How does an antibody grip a surface where acids and bases sit side by side? The target, a bacterial PepSY domain-containing protein, presents helices, strands and loops studded with glutamate, aspartate, lysine and arginine, so a charge that suits one residue may repel its neighbour.

Target sequence: MKHLLLIGALLLSFSSFAGPGGGHSHGHGHSHSKKSISKEKTSEIGRYHVERLIKAGKIDASWKSSTLDKSEKKKFGKKTEWVVTFDNEKGVKGKKLYIFLKLSGEFVAANFTGK

Starting antibody Fv: VH: DVHLQESGPGLVKPSQSLSLTCYVTGYSMTRVAISTWIRQFPGNKLEWMGYILLLGTTDYNPSLKNRISITRDTSKNQFFLKLNSVTAEDTASYYCAAKAKYKGVSGLYWGQGTTLTVSS VL: QIVLTQSPAIMSASPGEKVTLTCSASSTIKYNALYWYQQKPGSSPKLWIYSTSNLASGVPARFSGSGSGTSYSLTISSLEAEDGASYFCHQDSDDPQTFGGGTKLEIK

Predicted complex (target, then binder):
């Protein structure tokens, strides 16, 4: 299970969160694993991870122009997660990329299958 | 529908800067992959000018790189073009465009265009 | 940068004819990232064919796109008067993105 390592985005992401929020995202000062972020927020977080995965060499650069397909809550066993789906007409390993987030917005995984 | 509309001064003097705003309505810019500026010269030639990604990364046509700046403000659902040191050769129709998926179709959604004339 | 060449610059044809517009690239277009736009006078370009062969929403079935490598085409199987327009090819395989010079299709 992948751990979210990078906080390029404003607060609510997940390395070394050290204090009350000074920005906007989740009104900061506390983290709440039960509170779900908005669907609109998932598009920003998903896009952030697409760019991060490109920089890490995990997906190719053509994904920079991928378009948001949808964001949905899905149940995986006992857990519910956000699944943020991106389309890429240039995708060689698959035309869809799935970004899995905890309801808090923390990164869980990414893959080309949605499973 | 994704709707884009350009707004700007229409006329700019040589050596000054042109500034354009693209207003996006019917769709959140947080869902836009790439925000792009394209211009069409007299004689209909199209030129890709550059883009900005949601998180601020830009890429510019090398022919414009020293004169162009593209920015955005997602809270206003707008993105912007600035082109410095204009000459008569910058007279064109200017289009903003957004790459997005809307109703199952991924593609580039164009604004209406605005004509900018560089003249004394 | 990839240069896209469309010839001829102006083409005339009659309703009912089969019309083929060509787009030649100076190097291979990767990922099928070759697009066609239709533009009528006074309007902005509209996406017509994406990823080489897929029709955009609302595009009539008489249109088709094909090609690979450096050679691409847009075909109209039976020309209609409303198809008179300029057609531009566009590549997003390599930066900077580039457009062809266009072919103006005139209806006789």
């Amino acid at each position: 299970m992948k751990h979210l390592l990078l906080i390029g985005a404003l607060l609510l992401s997940f390395s070394s969160f050290a204090g009350p929020g000074g920005g906007h995202s989740h009104g900061h000062g506390h983290s709440h694993s039960k509170k779900s972020i908005s669907k609109e927020k998932t598009s920003e977080i998903g896009r952030y991870h697409v760019e991060r995965l490109i920089k890490a060499g995990k997906i190719d650069a053509s994904w920079k122009s991928s378009t948001l397909d949808k964001s949905e809550k899905k149940k995986f066993g006992k857990k519910t997660e956000w699944v943020v789906t991106f389309d890429n007409e240039k995708g060689v390993k698959g035309k869809k990329l799935y970004i899995f987030l905890k309801l808090s917005g923390e990164f869980v995984a990414a893959n080309f299958t949605g499973k | 529908d994704v709707h884009l509309q350009e707004s700007g001064p229409g006329l700019v003097k040589p050596s000054q800067s042109l500034s354009l705003t693209c207003y996006v309505t019917g769709y959140s810019m947080t869902r836009v992959a790439i925000s792009t500026w394209i211009r069409q010269f007299p004689g209909n030639k199209l030129e890709w000018m550059g883009y900005i990604l949601l998180l601020g990364t830009t890429d510019y046509n090398p022919s414009l790189k020293n004169r162009i700046s593209i920015t955005r403000d997602t809270s206003k659902n707008q993105f912007f073009l600035k082109l410095n040191s204009v000459t008569a050769e910058d007279t064109a129709s200017y289009y903003c465009a957004a790459k997005a998926k809307y109703k199952g179709v991924s593609g580039l959604y164009w604004g209406q265009g605005t004509t900018l004339t560089v003249s004394s | 940068q990839i240069v896209l060449t469309q010839s001829p610059a102006i083409m005339s044809a009659s309703p009912g004819e089969k019309v083929t517009l060509t787009c030649s690239a100076s190097s291979t277009i990767k990922y099928n990232a070759l697009y066609w736009y239709q533009q009528k006078p006074g309007s902005s370009p509209k996406l017509w064919i994406y990823s080489t062969s897929n029709l955009a929403s609302g595009v009539p079935a008489r249109f088709s796109g094909s090609g690979s490598g450096t050679s691409y085409s847009l075909t109209i199987s039976s020309l209609e008067a409303e198809d008179g327009a300029s057609y531009f090819c566009h590549q997003d395989s390599d930066d900077p993105q580039t457009f062809g010079g266009g072919t103006k299709l005139e209806i006789k």

Numbering runs sequentially along each chain. Every structure and binding verdict here is computed, not measured. Each design modifies the best design so far and is compared with it.

Problem: Does heavy-chain A33D, in CDR-H1, improve predicted affinity?

Solution: No, it drops sharply. Alanine rests against target Ser65. Aspartate instead forms a salt bridge with target Arg47 and hydrogen-bonds to the Leu68 backbone, while neighbouring contacts rearrange. These gains may not repay the cost of fitting a larger, charged group here. Alanine stays.

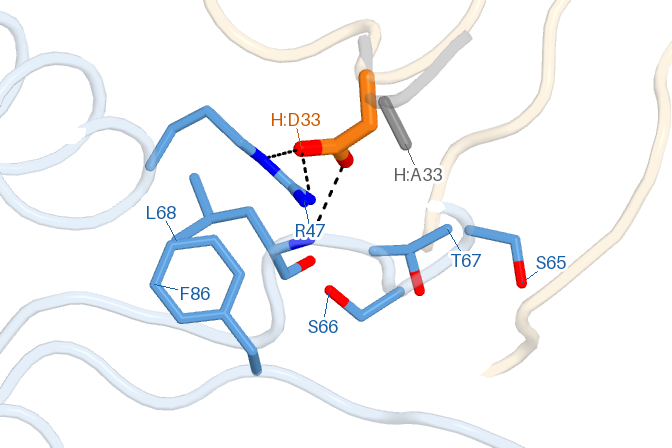
Heavy-chain A33D near target Arg47, Ser65 and Leu68, with the old side chain gray, the new one orange and target residues blue. The close-ups each come from a single predicted structure, whose polar contacts are dashed; the description keeps to bonds found in a majority of the models.

Problem: Is heavy-chain L55G + S106R predicted to bind more tightly or more loosely?

Solution: More loosely. In CDR-H2, glycine trades leucine's packing on target Tyr48 and Glu51 for a backbone hydrogen bond. In CDR-H3, arginine reaches target Glu89 but loses serine's hydrogen bond to Thr67. Either loss could matter, and neither change is kept.

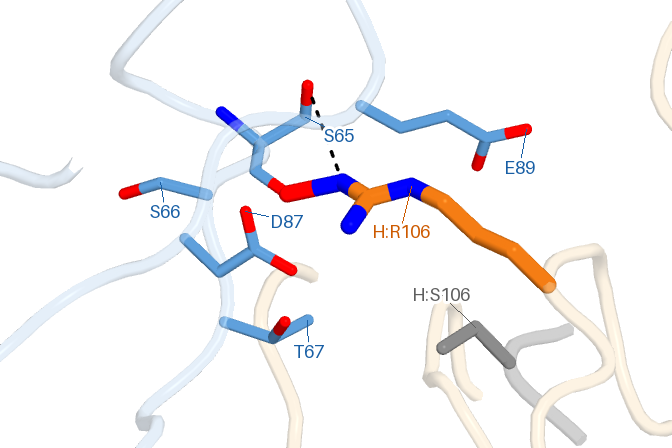
Heavy-chain S106R near target Thr67 and Glu89, with the old binder overlaid on the new pose.

Problem: Does light-chain S51Y + D95Y damage the modelled interface?

Solution: Yes, binding likely suffers. Tyr51 in CDR-L2 leans on target Glu89, which serine only grazes, but Tyr95 in CDR-L3 has no lasting contact to replace aspartate's salt bridge with target Lys64. That loss is one plausible cause, and the pair is dropped.

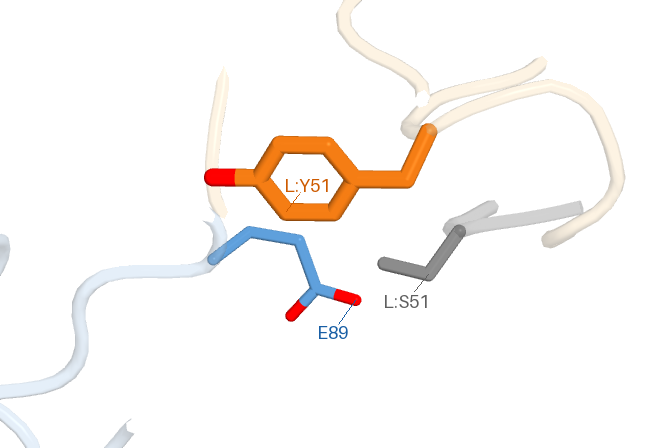
Light-chain S51Y beside target Glu89.

Problem: Does heavy-chain A100L, in CDR-H3, make a weaker or stronger predicted partner?

Solution: Stronger, it appears. Both residues merely brush target Thr67, so the contacts do not explain the gain; leucine may help shape the loop. This becomes the best design so far.

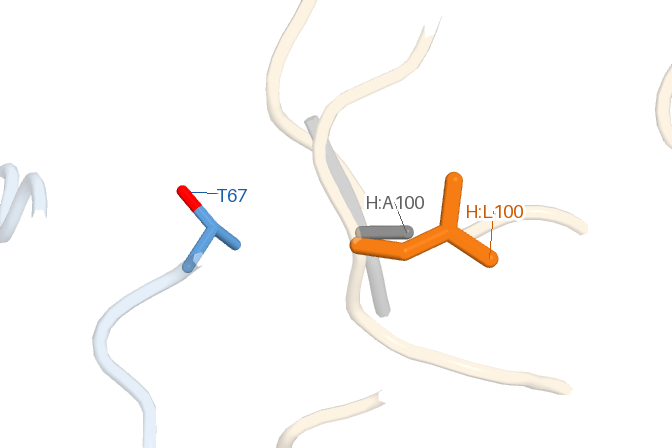
Heavy-chain A100L beside target Thr67.

Problem: Up, down or flat: where does light-chain A33D, in CDR-L1, send predicted binding?

Solution: Far down. Aspartate adds a salt bridge to alanine's contact with target Lys90, but light-chain Asp92 stops packing on that lysine, and CDR-H3 loses packing on target Thr67 and Asp69. A second acid may unsettle an existing pairing. Alanine remains.

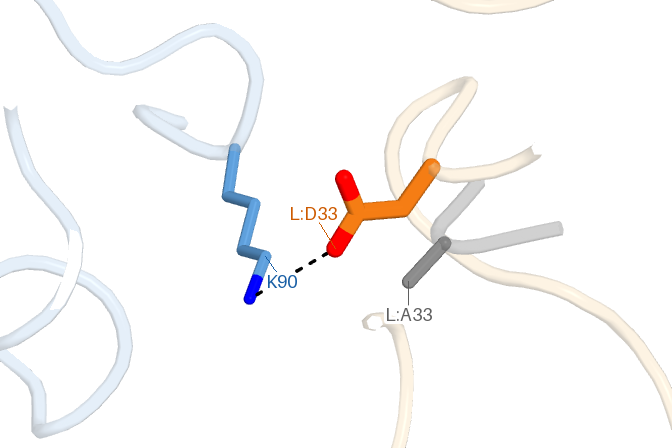
Light-chain A33D beside target Lys90.

Problem: Does light-chain Y31S, in CDR-L1, raise predicted affinity?

Solution: No, it is about steady. Tyrosine's contacts with target Lys90 and Val92 vanish, and light-chain Asp92 loses some hold on Lys90. Light-chain Asn32 now touches that lysine, perhaps compensating. The ring seems dispensable, but the change is not adopted.

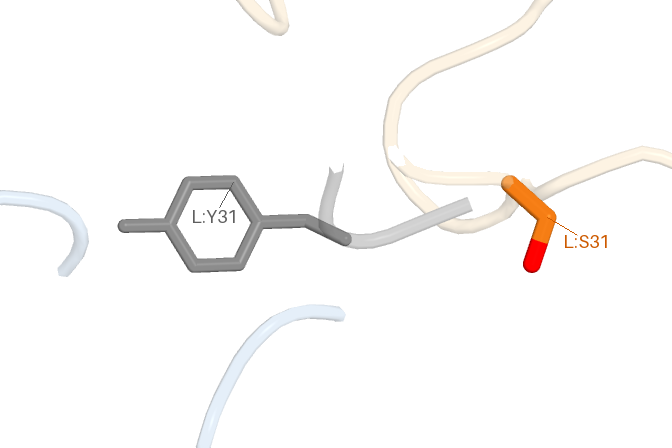
Light-chain Y31S, with the old binder overlaid on the new pose and no target residue near enough to draw.

Problem: Is heavy-chain A33R, in CDR-H1, a tighter or looser binder in the prediction?

Solution: Much looser. Alanine sits against target Ser65, whereas the arginine design cannot be placed reliably, so its contacts are unknown. Since both charges fare badly here, limited room is a reasonable inference. Alanine is retained.

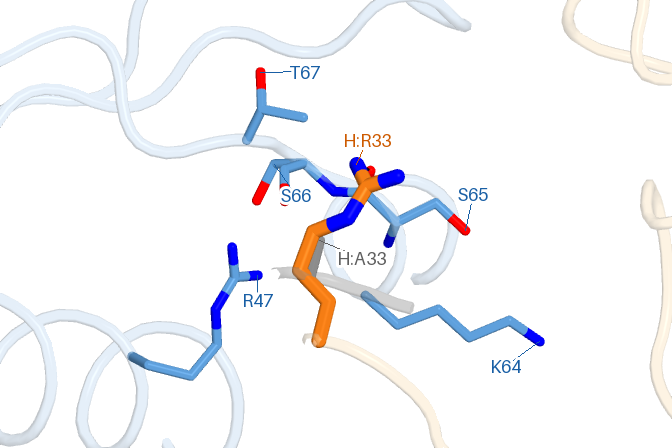
Heavy-chain A33R near target Arg47, Lys64 and Ser65.

Problem: Does light-chain Y35W, at the end of CDR-L1, harm the modelled interface?

Solution: No, binding likely holds. Tyrosine hydrogen-bonds to target Glu89, while tryptophan packs against it, apparently an even exchange. With nothing gained, tyrosine stays.

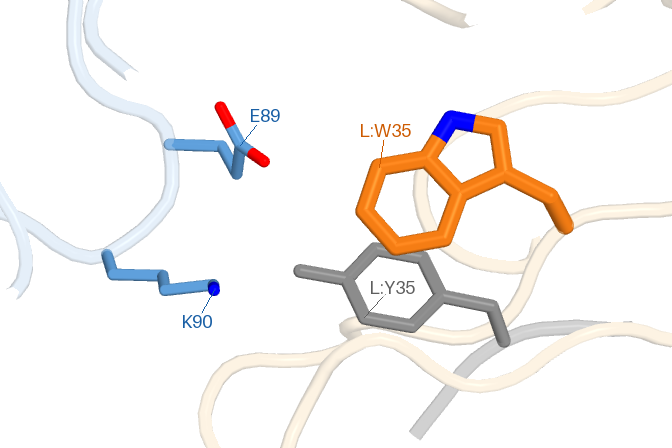
Light-chain Y35W near target Glu89 and Lys90.

Problem: Is heavy-chain R31W, in CDR-H1, expected to be a weaker or stronger partner?

Solution: Apparently neither. Tryptophan keeps arginine's contact with target Leu68 and also touches Ser43, suggesting that this position needs no positive charge. The change is set aside.

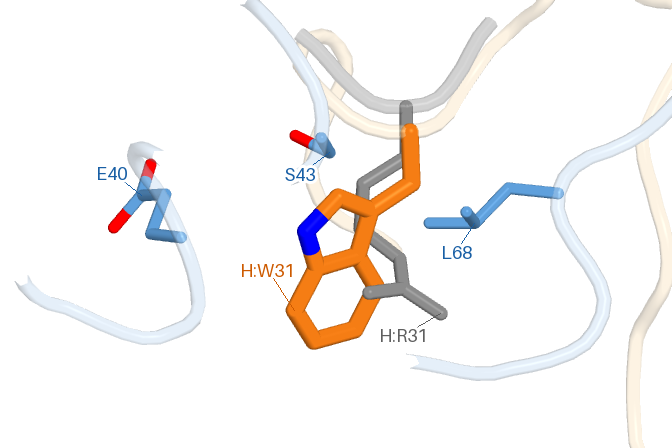
Heavy-chain R31W near target Ser43 and Leu68.

Problem: Does heavy-chain K101Y, in CDR-H3, move predicted binding up, down or nowhere?

Solution: Down. Lysine pairs with both Asp69 and Asp87 of the target, despite nearby Lys96. Neutral tyrosine lies against target Ser43 and Arg47 instead, and the pose shifts. The double salt bridge probably anchors the loop, so lysine stays.

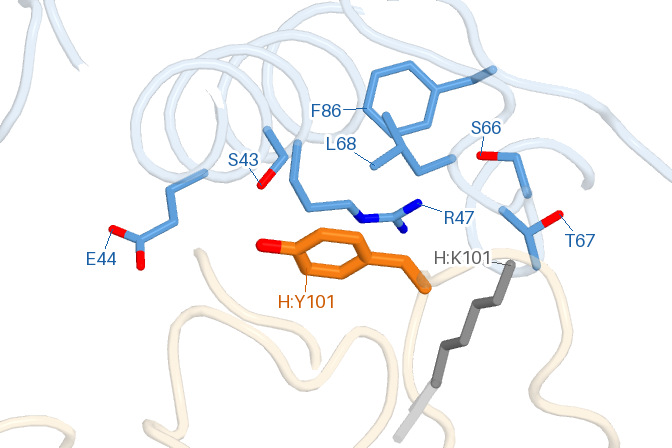
Heavy-chain K101Y near target Ser43, Arg47 and Leu68, with the old binder overlaid on the new pose.

Problem: Does light-chain S51K, in CDR-L2, improve computed affinity?

Solution: No, it falls steeply. Serine hardly reaches target Glu89; lysine presses against it and hydrogen-bonds to its backbone, without forming a salt bridge. CDR-H3 contacts also rearrange. As with tyrosine earlier, extra bulk may disturb the fit. Serine stays.

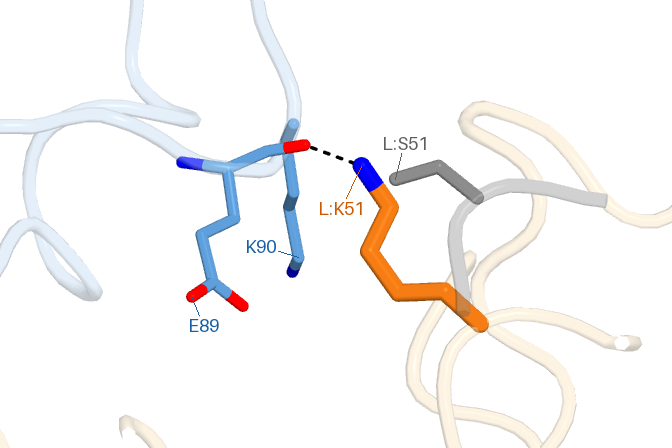
Light-chain S51K near target Glu89 and Lys90.

Problem: Is heavy-chain T30F + L54Q predicted to be tighter or looser?

Solution: Tighter. In CDR-H1, phenylalanine extends threonine's packing from target Glu44 to Glu40. In CDR-H2, glutamine keeps leucine's contact with target Arg47 and adds hydrogen bonds to it and Ser43. A ring against glutamate's carbon chain and an amide among polar groups both plausibly suit this helix, though their shares cannot be separated. Both carry forward.

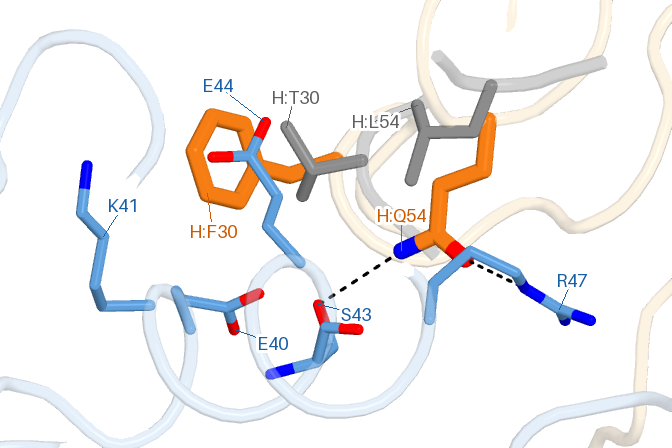
Heavy-chain T30F + L54Q near target Glu40, Ser43, Glu44 and Arg47.

Problem: Does heavy-chain S106D + light-chain Y31R damage the predicted interface?

Solution: Yes, binding likely suffers. In CDR-H3, aspartate keeps the hydrogen bond to target Thr67 but brings negative charge close to Asp87 and Glu89. In CDR-L1, arginine gives up tyrosine's contact with target Ser62 and pairs with Asp60. Repulsion may outweigh that new bridge. Neither change is kept.

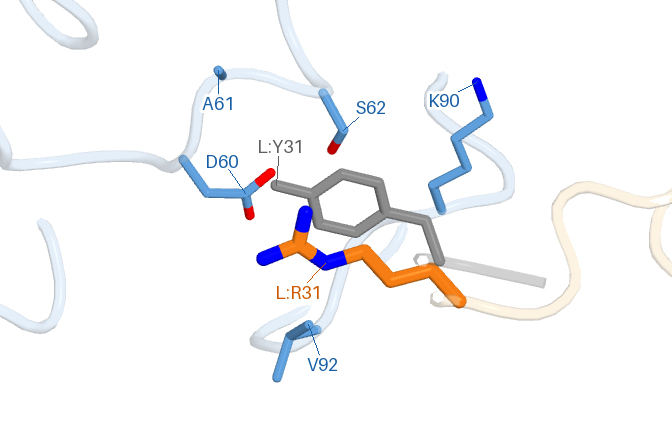
Light-chain Y31R near target Asp60, Ser62 and Lys90.

Problem: Does heavy-chain R31K + Q54L make a weaker or stronger modelled partner?

Solution: Weaker, it appears. Lysine in CDR-H1 still touches target Leu68 and adds Ser43. Leucine in CDR-H2 packs on target Arg47 and Tyr48 but forfeits glutamine's hydrogen bonds to Ser43 and Arg47. This supports a role for glutamine without isolating it. The pair is discarded.

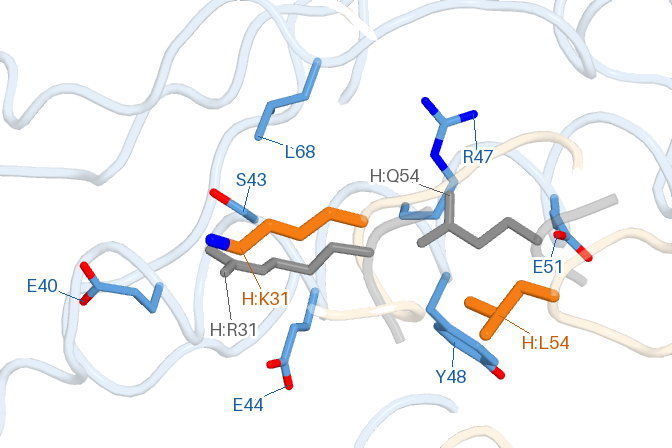
Heavy-chain R31K + Q54L near target Ser43, Arg47 and Leu68, with the old binder overlaid on the new pose.

Problem: Up, down or flat: what does heavy-chain R31N + light-chain D92W do to predicted binding?

Solution: Down, by a wide margin. Asparagine in CDR-H1 retains the contact with target Leu68 and hydrogen-bonds to Ser43. Tryptophan in CDR-L3 packs on target Ser65 and Lys90 but cannot replace aspartate's salt bridge to Lys90, the likelier culprit. Both are left behind.

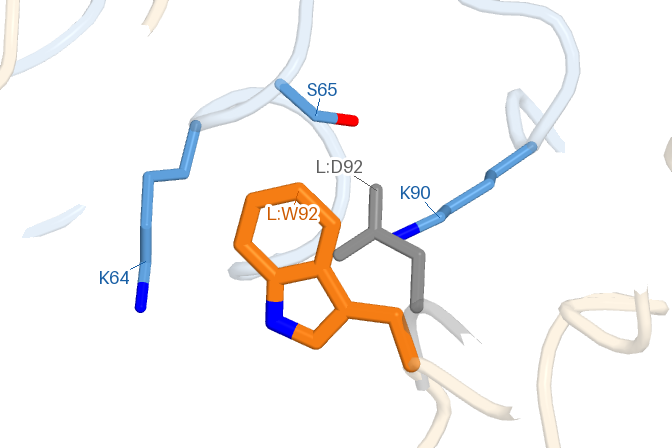
Light-chain D92W near target Ser65 and Lys90.

Problem: Does heavy-chain R31L + V105K improve predicted affinity?

Solution: Yes, it improves. Leucine in CDR-H1 meets target Leu68 as arginine does, but with a wholly nonpolar side chain. Position 105 in CDR-H3 has no persistent target contact either way. The contacts do not explain the gain or show which change is responsible. Both carry forward.

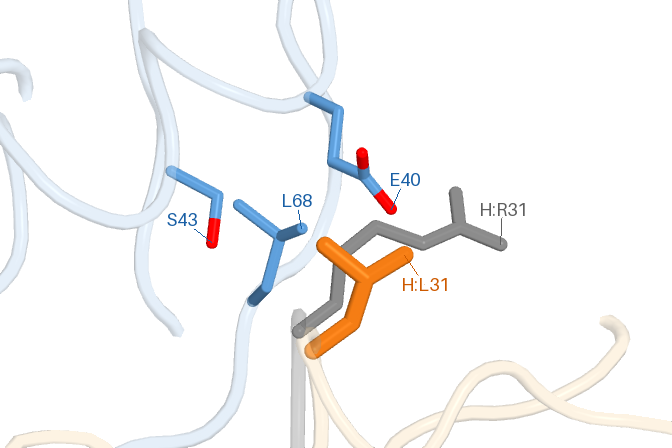
Heavy-chain R31L near target Ser43 and Leu68.

Problem: Is heavy-chain A33V + L55Y expected to bind more tightly or more loosely?

Solution: Far more loosely. In CDR-H1, valine meets target Arg47 where alanine now rests on Thr67. In CDR-H2, tyrosine keeps most of leucine's helix contacts and adds hydrogen bonds. However, heavy-chain Phe30, Leu31 and Tyr51 lose contacts with target Glu40, Leu68 and Lys64, respectively. Crowding at position 33 would fit the earlier results, though tyrosine may contribute. Neither is adopted.

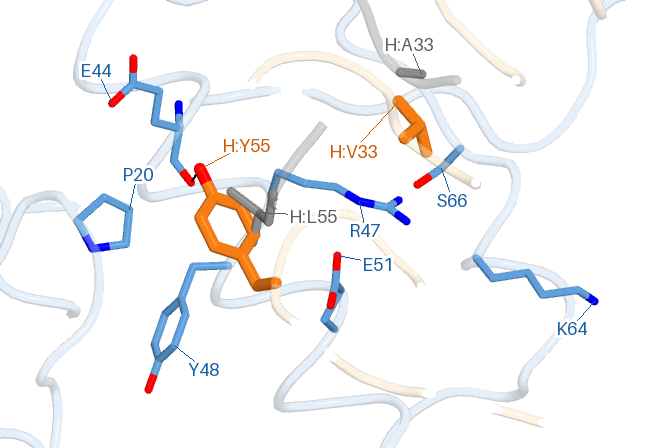
Heavy-chain A33V + L55Y near target Glu44, Arg47, Tyr48 and Glu51.

The best design overall carries heavy-chain T30F + R31L + L54Q + A100L + V105K. It is predicted to bind far better than the start, with a confidently modelled interface.

Final sequence: VH: DVHLQESGPGLVKPSQSLSLTCYVTGYSMFLVAISTWIRQFPGNKLEWMGYILQLGTTDYNPSLKNRISITRDTSKNQFFLKLNSVTAEDTASYYCAAKLKYKGKSGLYWGQGTTLTVSS VL: QIVLTQSPAIMSASPGEKVTLTCSASSTIKYNALYWYQQKPGSSPKLWIYSTSNLASGVPARFSGSGSGTSYSLTISSLEAEDGASYFCHQDSDDPQTFGGGTKLEIK

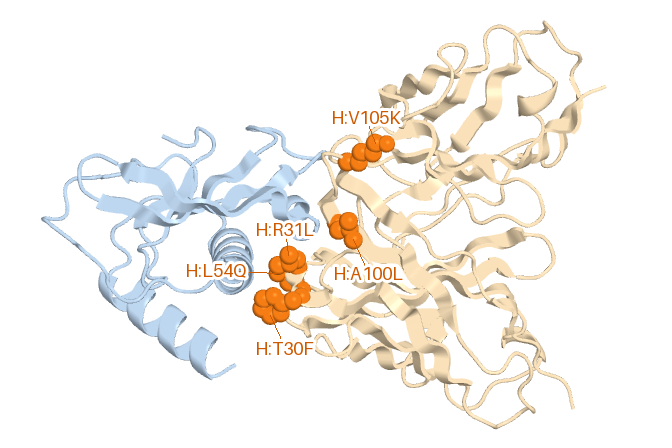
The final complex, with the target pale blue, the binder pale orange and side chains that differ from the start as orange spheres.

So what does this target want? The predictions favor preserving its charge pairs: heavy-chain Lys101 with target Asp69 and Asp87, heavy-chain Lys99 with Glu89, light-chain Asp92 with Lys90, and light-chain Asp95 with Lys64. Of these, only Lys101 is tested alone, and Lys99 is never varied.

Along the target helix from Glu40 to Glu51, they favor nonpolar packing from heavy-chain Phe30 and Leu55, with hydrogen bonds from Gln54. Heavy-chain Leu31 covers target Leu68, and neutral Ser106 hydrogen-bonds to Thr67. Heavy-chain Leu100 helps, and Lys105 accompanies a gain, with neither making a firm contact.

They disfavor larger or charged residues at heavy-chain 33, an acid at light-chain 33, bulk at light-chain 51, and probably either charge at heavy-chain 106. On this crowded, charged surface, a new salt bridge alone is no promise of better predicted binding.